The surface this binder covers is an exposed strand edge on a phage ABA sandwich domain-containing protein, where aromatic and valine side chains lie between charged residues. The binder, a 92-residue minibinder, pairs its third strand with that edge and lays its second helix over the neighboring side chains.

The target sequence is: MNDQQLLELAAKAASMDPPFDKNGVFSAWVGTVEHGHWWDPLNDDGDALRLAVQLDLLIYSYSAEQKCVAKWFAEGFVVEYWHWNQSQGQGAAMRRAIVRAAAEIGKATP

The starting binder is: MSLEEVAEAARRAAADENLTAEEFNRAIRALLDAAPDIELEEFDVEGGSITLTRTDDGGTSIMGSSQDPEVLRNALLAVVDFVLEAYRRSQQ

Computed backbone of the complex, before any changes:
């Protein structure tokens, strides 16, 4: 599953407008006209945190095992293991765990 | 540890009727580290599914639809069998 597909499912879980238009261009604006941005929780910490909060995800990071975890209820889980030579590091792993958990919830949403 | 030793440890973990998601993830991580060239797959078992992915920069992703110990035990055994069979094929 590519990043666009992940974001589409994550937006579905969050009951948001679609994050991309028919041409694959970002289409979900968050914030005010003057002080907002396109919704992108894979690359924006604030978007990821708000997504995790909205979905009641249990999130944690455990750097001793180089992992970031997102769980929903007592059901599913995502673990993202990162490596010390990763360009984006553990922040990106946490965002990816959140978005993948949200996407899985979105797949289960009617 | 050798792949055989890691697989034996994973089977011991799968014998624990109270296997947790954290123990499952550690066993999976150990298997994937011991078999770095194996192509990863989605594993469907009764009651749930597990998806294993490698990232471009050497990271590992594990996703499970259930934390039920029975689902995790069955998935772990399925992954062990898959990894061992893939390894045997690579030796031919």
């Amino acid at each position: 599953m590519n990043d666009q597909q992940l974001l589409e499912l994550a937006a579905k879980a969050a009951s948001m407008d679609p994050p991309f238009d028919k041409n694959g261009v970002f289409s979900a604006w968050v914030g005010t006209v003057e002080h907002g941005h396109w919704w992108d929780p894979l690359n924006d910490d604030g978007d990821a945190l708000r997504l995790a909060v909205q979905l009641d995800l249990l999130i944690y990071s455990y750097s001793a095992e180089q992992k970031c975890v997102a769980k929903w209820f007592a059901e599913g889980f995502v673990v993202e293991y990162w490596h010390w030579n990763q360009s984006q590091g553990q922040g990106a792993a946490m965002r990816r765990a959140i978005v993948r958990a949200a996407a899985e919830i979105g797949k289960a949403t009617p | 540890m050798s792949l055989e030793e890691v697989a034996e440890a994973a089977r011991r973990a799968a014998a624990d009727e109270n296997l947790t998601a954290e123990e499952f993830n550690r066993a999976i991580r150990a298997l994937l580290d011991a078999a770095p060239d194996i192509e990863l797959e989605e594993f469907d078992v009764e009651g749930g599914s597990i998806t294993l992915t490698r990232t471009d920069d050497g990271g590992t992703s594990i996703m499970g639809s259930s934390q039920d110990p029975e689902v995790l035990r069955n998935a772990l055994l399925a992954v062990v069998d898959f990894v061992l069979e893939a390894y045997r094929r690579s030796q031919q």

Every structure here, and every gain, loss or tie, is a computed estimate rather than a measurement. Each round makes swaps in the reference, the best design so far. Target residues are labeled as such, and all others belong to the binder.

Round 1 tries S61Y/S65L. On the pairing strand, S61 hydrogen-bonds to target E80 and R100, while loop residue S65 only grazes target E75 and G76. The variant ranks far worse. No reliable binding pose emerges, so crowding by the larger side chains is only a guess.

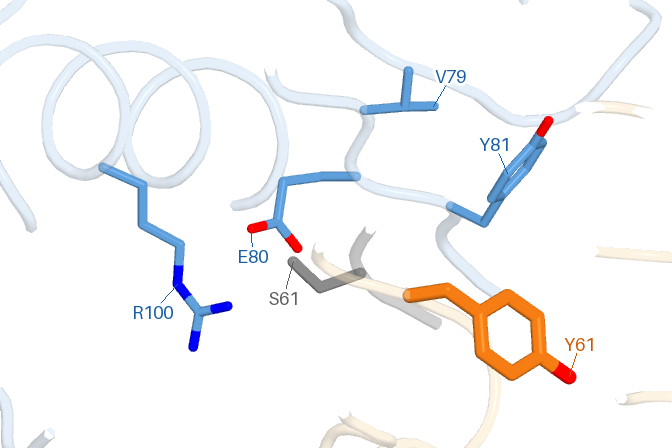
S61Y laid onto the earlier pose near target E80 and R100, with the old side chain gray, the new one orange and target residues blue. In every panel, a dashed line is a polar contact in that particular model; the text counts only contacts that most of the models share.

Round 2 makes S65F/Q67D in that loop. Near the lightly engaged S65, Q67 rests against target F77 and shares a backbone hydrogen bond with target E75. This pair ranks far worse and cannot be placed with confidence. An aspartate may be unwelcome beside the acidic target E75.

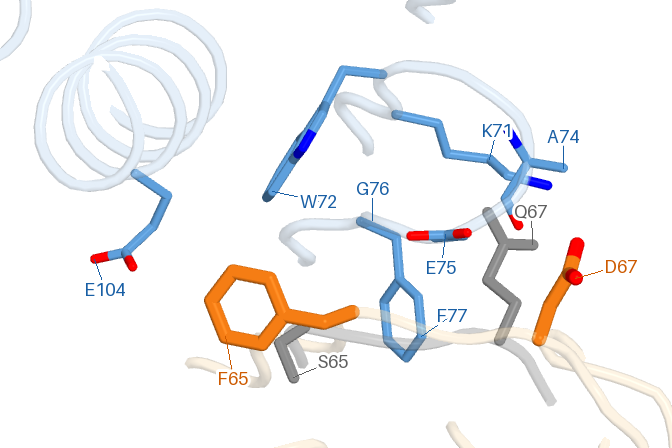
S65F/Q67D with target E75, F77 and E104.

In round 3 the swaps are E22D/M63I. Helix residue E22 forms a salt bridge with target K67 but sits near the like charge of target E65, and strand residue M63 contacts target V78 and E104. The result ranks better and becomes the reference. D22 keeps the bridge, escapes the nearby acid and hydrogen-bonds to target Y60. I63 retains the methionine's partners, and Q67 gains contact with target K71. Reduced repulsion and isoleucine's preference for strands could both contribute.

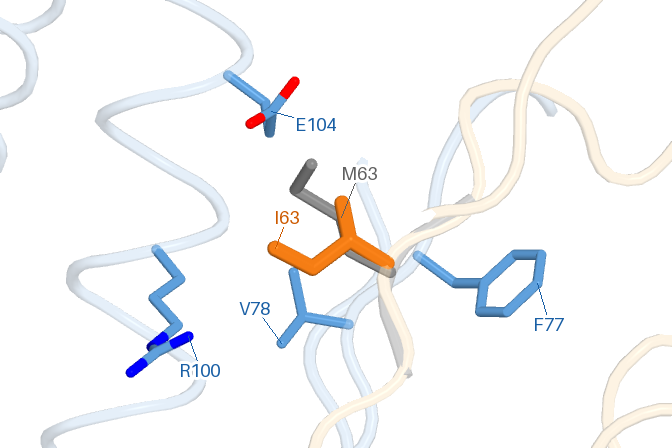
M63I beside target V78 and E104.

Round 4 tests R29K/G64P. From the helix, R29 leans on target Y81 and hydrogen-bonds to the backbone of target E65, while G64 pairs its backbone with target F77. The design ranks far worse, with no dependable pose. Proline lacks an amide hydrogen and distorts strands, so disrupted pairing is a plausible cause.

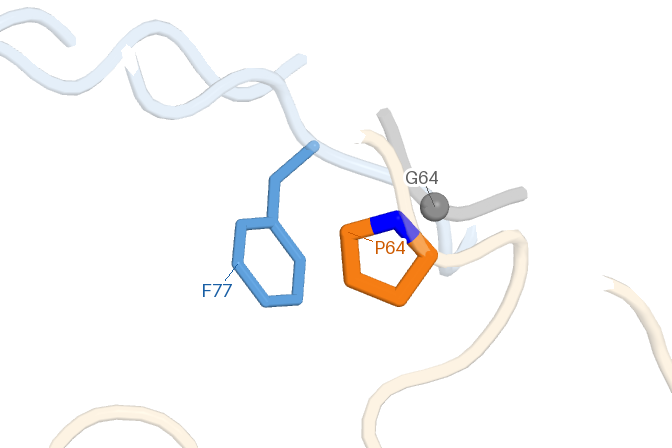
G64P next to target F77.

Round 5 introduces I62E/Q67S. I62 pairs with the backbone of target V79 and lies against target Y81, and Q67 touches target K71, E75 and F77. Together the swaps rank far worse. The backbone bonds survive, but both positions lose their side-chain packing, as do A21 and N25. A charge at position 62 probably suits this nonpolar patch poorly.

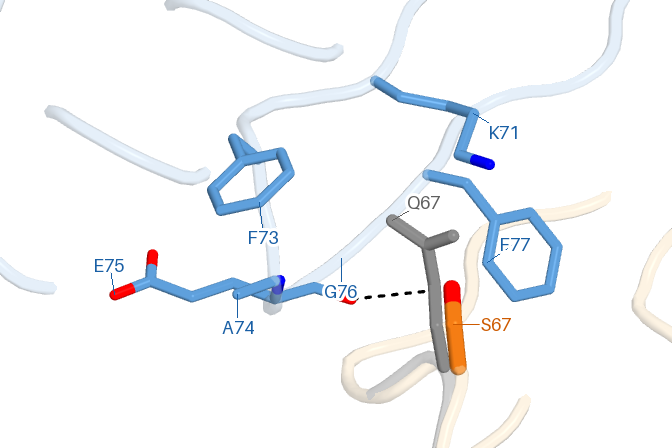
Q67S among target K71, E75 and F77.

Round 6 combines I62E/I63L, replacing the isoleucines that meet target Y81 on one face of the strand and target V78 and E104 on the other. It ranks far worse, and no trustworthy complex is predicted. Suspicion falls on the glutamate shared with round 5, though neither round isolates it.

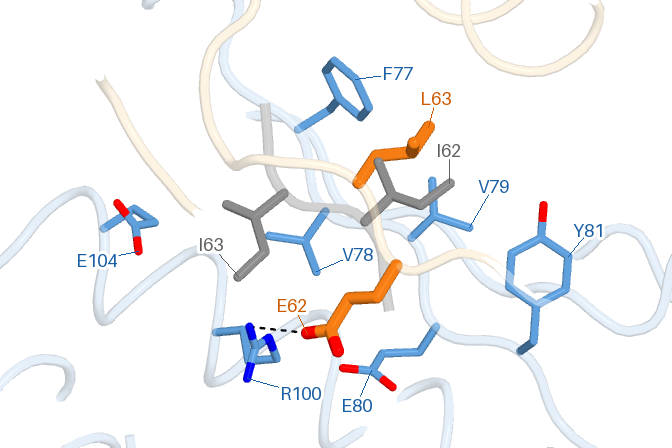
I62E/I63L along target V78, V79, Y81 and E104.

Round 7 brings T60I/E70A. T60 meets target Y81 through both backbone pairing and packing, whereas E70, in the third helix, has no lasting target contact. The variant ranks better, and both swaps are carried forward. I60 keeps the same contacts, A70 stays out of the interface, and N25 now packs against target Y81. Isoleucine may offer the ring a better nonpolar surface, although an indirect effect of E70A is possible.

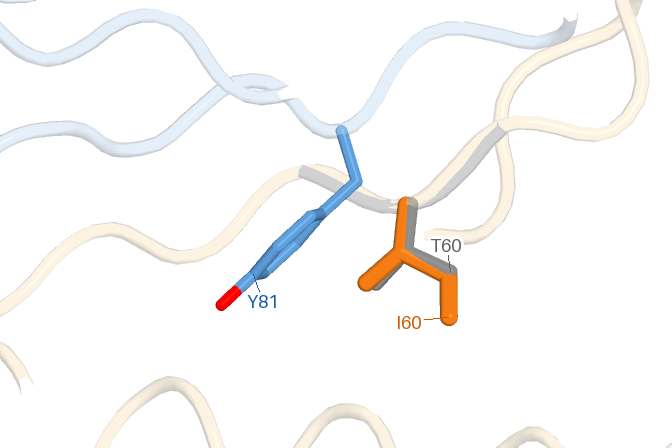
T60I beside target Y81.

Round 8 applies R29K/I62K to residues that both rest on target Y81. The outcome ranks far worse, without a credible pose. Designs with either charge at position 62 have now lost, suggesting a need for a hydrophobic side chain there.

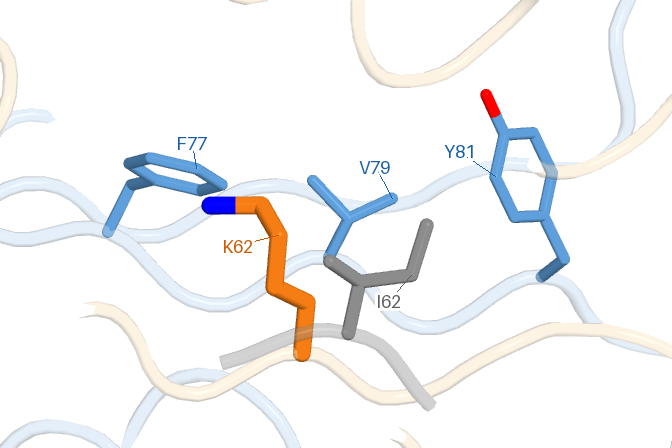
I62K laid onto the earlier pose near target F77, V79 and Y81.

For round 9, D57S/G64K alters a loop contact with target Q86 and the glycine paired with target F77. This ranks far worse, and the binder's placement is uncertain. A long, charged lysine may not fit where glycine sits.

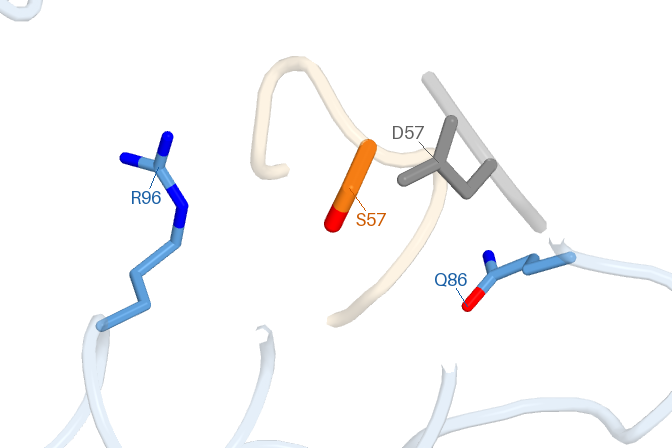
D57S with target Q86 and R96.

Round 10 uses R29Q/Q67R. R29 spans target E65 and Y81, while Q67 lies against target K71 and F77 and bonds to the turn between them. The pair ranks far worse. R67 actually adds contacts, but Q29 trades the bond to target E65 for one to target Y81, and N25 and I62 lose their packing on that ring. Extra loop contacts apparently cannot make up for disturbance around the tyrosine.

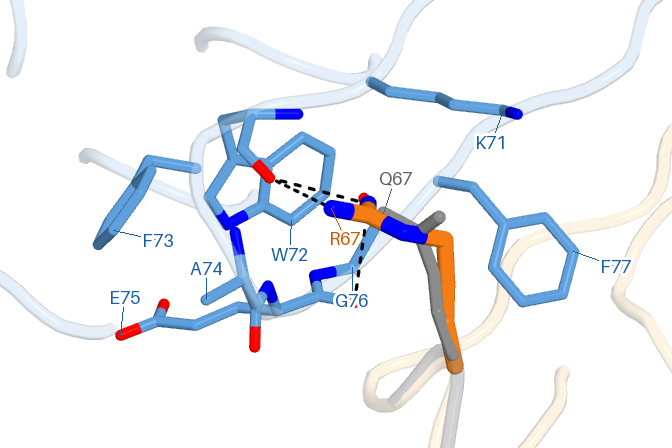
Q67R with target K71, W72, E75, G76 and F77.

Round 11 makes N25A/G64S. Helix residue N25 touches target F77, V79 and Y81, and G64 offers target F77 only its backbone. The design ranks better and takes over as the reference. A25 gives up target F77, which S64 now packs against while staying paired. D22 also settles against target Y60, and I62 against target V79. The smaller helix residue may allow a closer fit while serine fills space beside the ring.

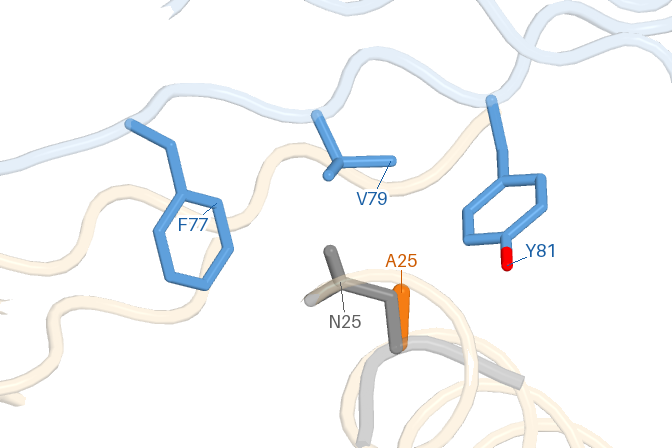
N25A facing target F77, V79 and Y81.

In round 12, A21V/S64A changes a helix residue and a strand residue that both contact target F77. The ranking is about level, so the reference stays. V21 additionally reaches target K71, to no evident benefit, and A64 keeps serine's contacts. Small size may matter more than the hydroxyl at position 64.

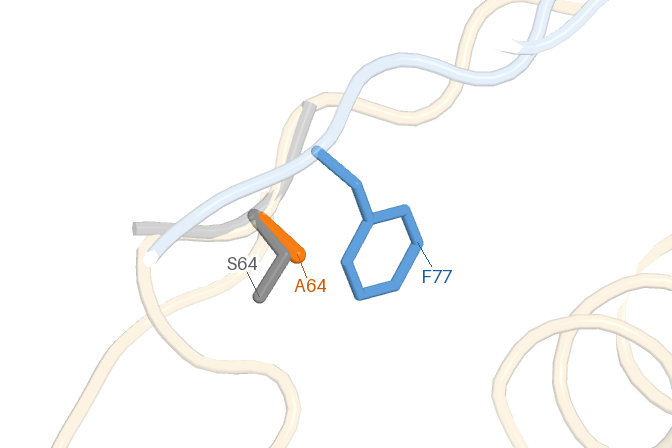
S64A next to target F77.

Round 13 tries D57N/S61V. D57 contacts target Q86 and by now forms a salt bridge with target R96, and S61 hydrogen-bonds to target E80 and R100. The variant ranks about the same and is not kept. The bridge and hydrogen bonds disappear, but N57 still touches target Q86 and V61 lies against target R100. Those polar links seem dispensable, or else the new packing offsets their loss.

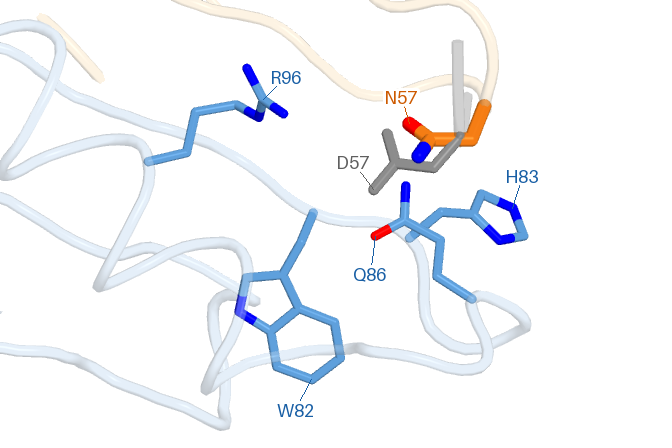
D57N near target H83, Q86 and R96.

Round 14 tests G58S/Q67W. G58 just brushes target H83, while Q67 hydrogen-bonds to the backbone of target F73, E75 and G76. It ranks far worse. Both new side chains add packing, yet the bond to target F73 is lost, as is the bridge from D57 to target R96. Bulk seems a poor substitute for glutamine's polar fit.

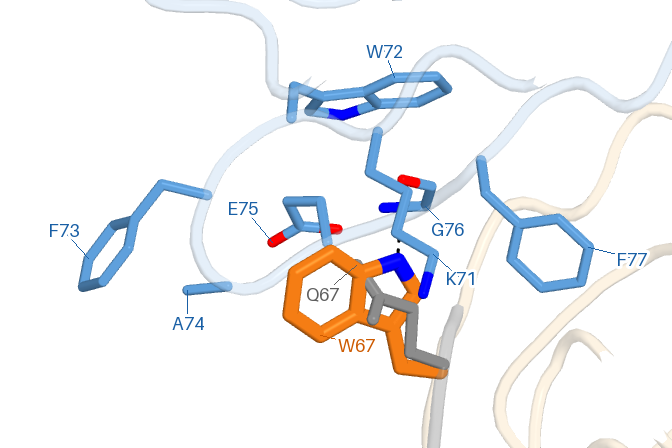
Q67W among target K71, F73, E75, G76 and F77.

Round 15, A25N/Q67E, restores asparagine where alanine meets target V79 and Y81, and puts an acid in place of the amide at the target's turn. The combination ranks far worse. E67 gains a salt bridge with target K71 but loses the bonds to target F73 and G76, probably because glutamate's side chain cannot donate hydrogen bonds. The packing that D22 and I62 gained in round 11 also vanishes.

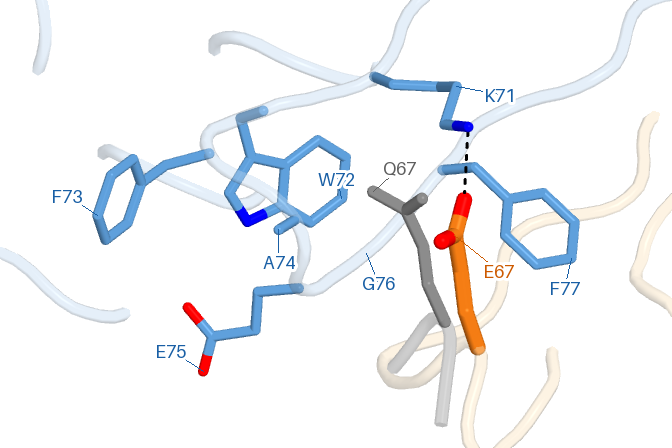
Q67E with target K71, F73 and G76.

Round 16 introduces I60K/Q67I, where I60 lies on target Y81 and Q67 holds the target's turn. This one ranks worse. Both positions keep their packing and backbone pairing, but isoleucine cannot reproduce the bonds to target F73 and G76. That may explain part of the drop, along with D22's lost packing on target Y60 and D57's lost bridge to target R96.

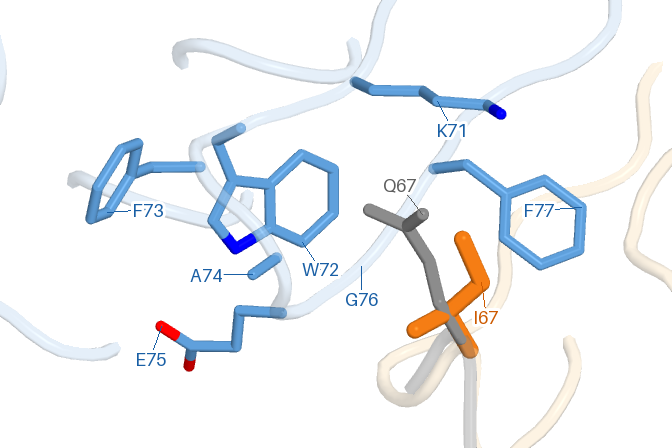
Q67I beside target K71, F73, G76 and F77.

Round 17 applies S65F/Q67D to the current reference, where S65 still skims target E75 and G76 and Q67 bonds to their backbone. The design ranks far worse. F65 reaches target E104, D67 sits near the like charge of target E75, and D22 and F24 lose packing on target Y60 and F77, respectively. The pose supports the repulsion suspected in round 2, without separating the swaps.

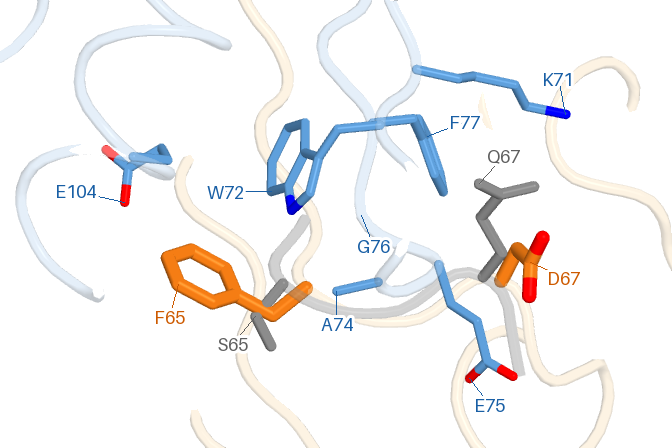
S65F/Q67D with target E75, G76, F77 and E104.

The best design is therefore the one from round 11, carrying E22D/N25A/T60I/M63I/G64S/E70A. It ranks far better than the start, and its interface is predicted with confidence.

Its sequence is: MSLEEVAEAARRAAADENLTADEFARAIRALLDAAPDIELEEFDVEGGSITLTRTDDGGISIISSSQDPAVLRNALLAVVDFVLEAYRRSQQ

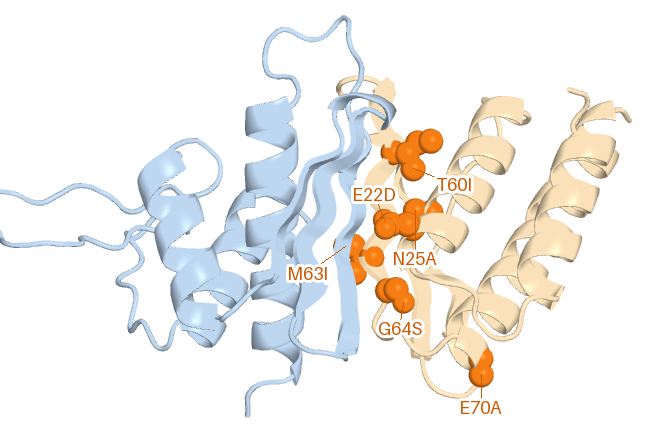
The whole final complex, with the target pale blue, the binder pale orange and side chains that differ from the start as orange spheres.

The predictions favor a binder whose positions 60, 62 and 64 pair with the backbone of target Y81, V79 and F77 and cover their side chains. That means isoleucine at 60 and 62, a small serine or alanine at 64, and isoleucine at 63 facing target V78. On the helix, they favor a compact alanine at 25, aspartate at 22 for target Y60 and K67, and arginine at 29 for target E65 and Y81. Glutamine is preferred at 67, where it can donate hydrogen bonds to the target's turn, and every design replacing it ranks lower. Positions 21, 57 and 61 tolerate modest changes.

The choices to avoid appear to be charge at 60 or 62, proline or a long side chain at 64, and bulky residues at 65. Because the swaps all come in pairs, each single-position preference remains an inference.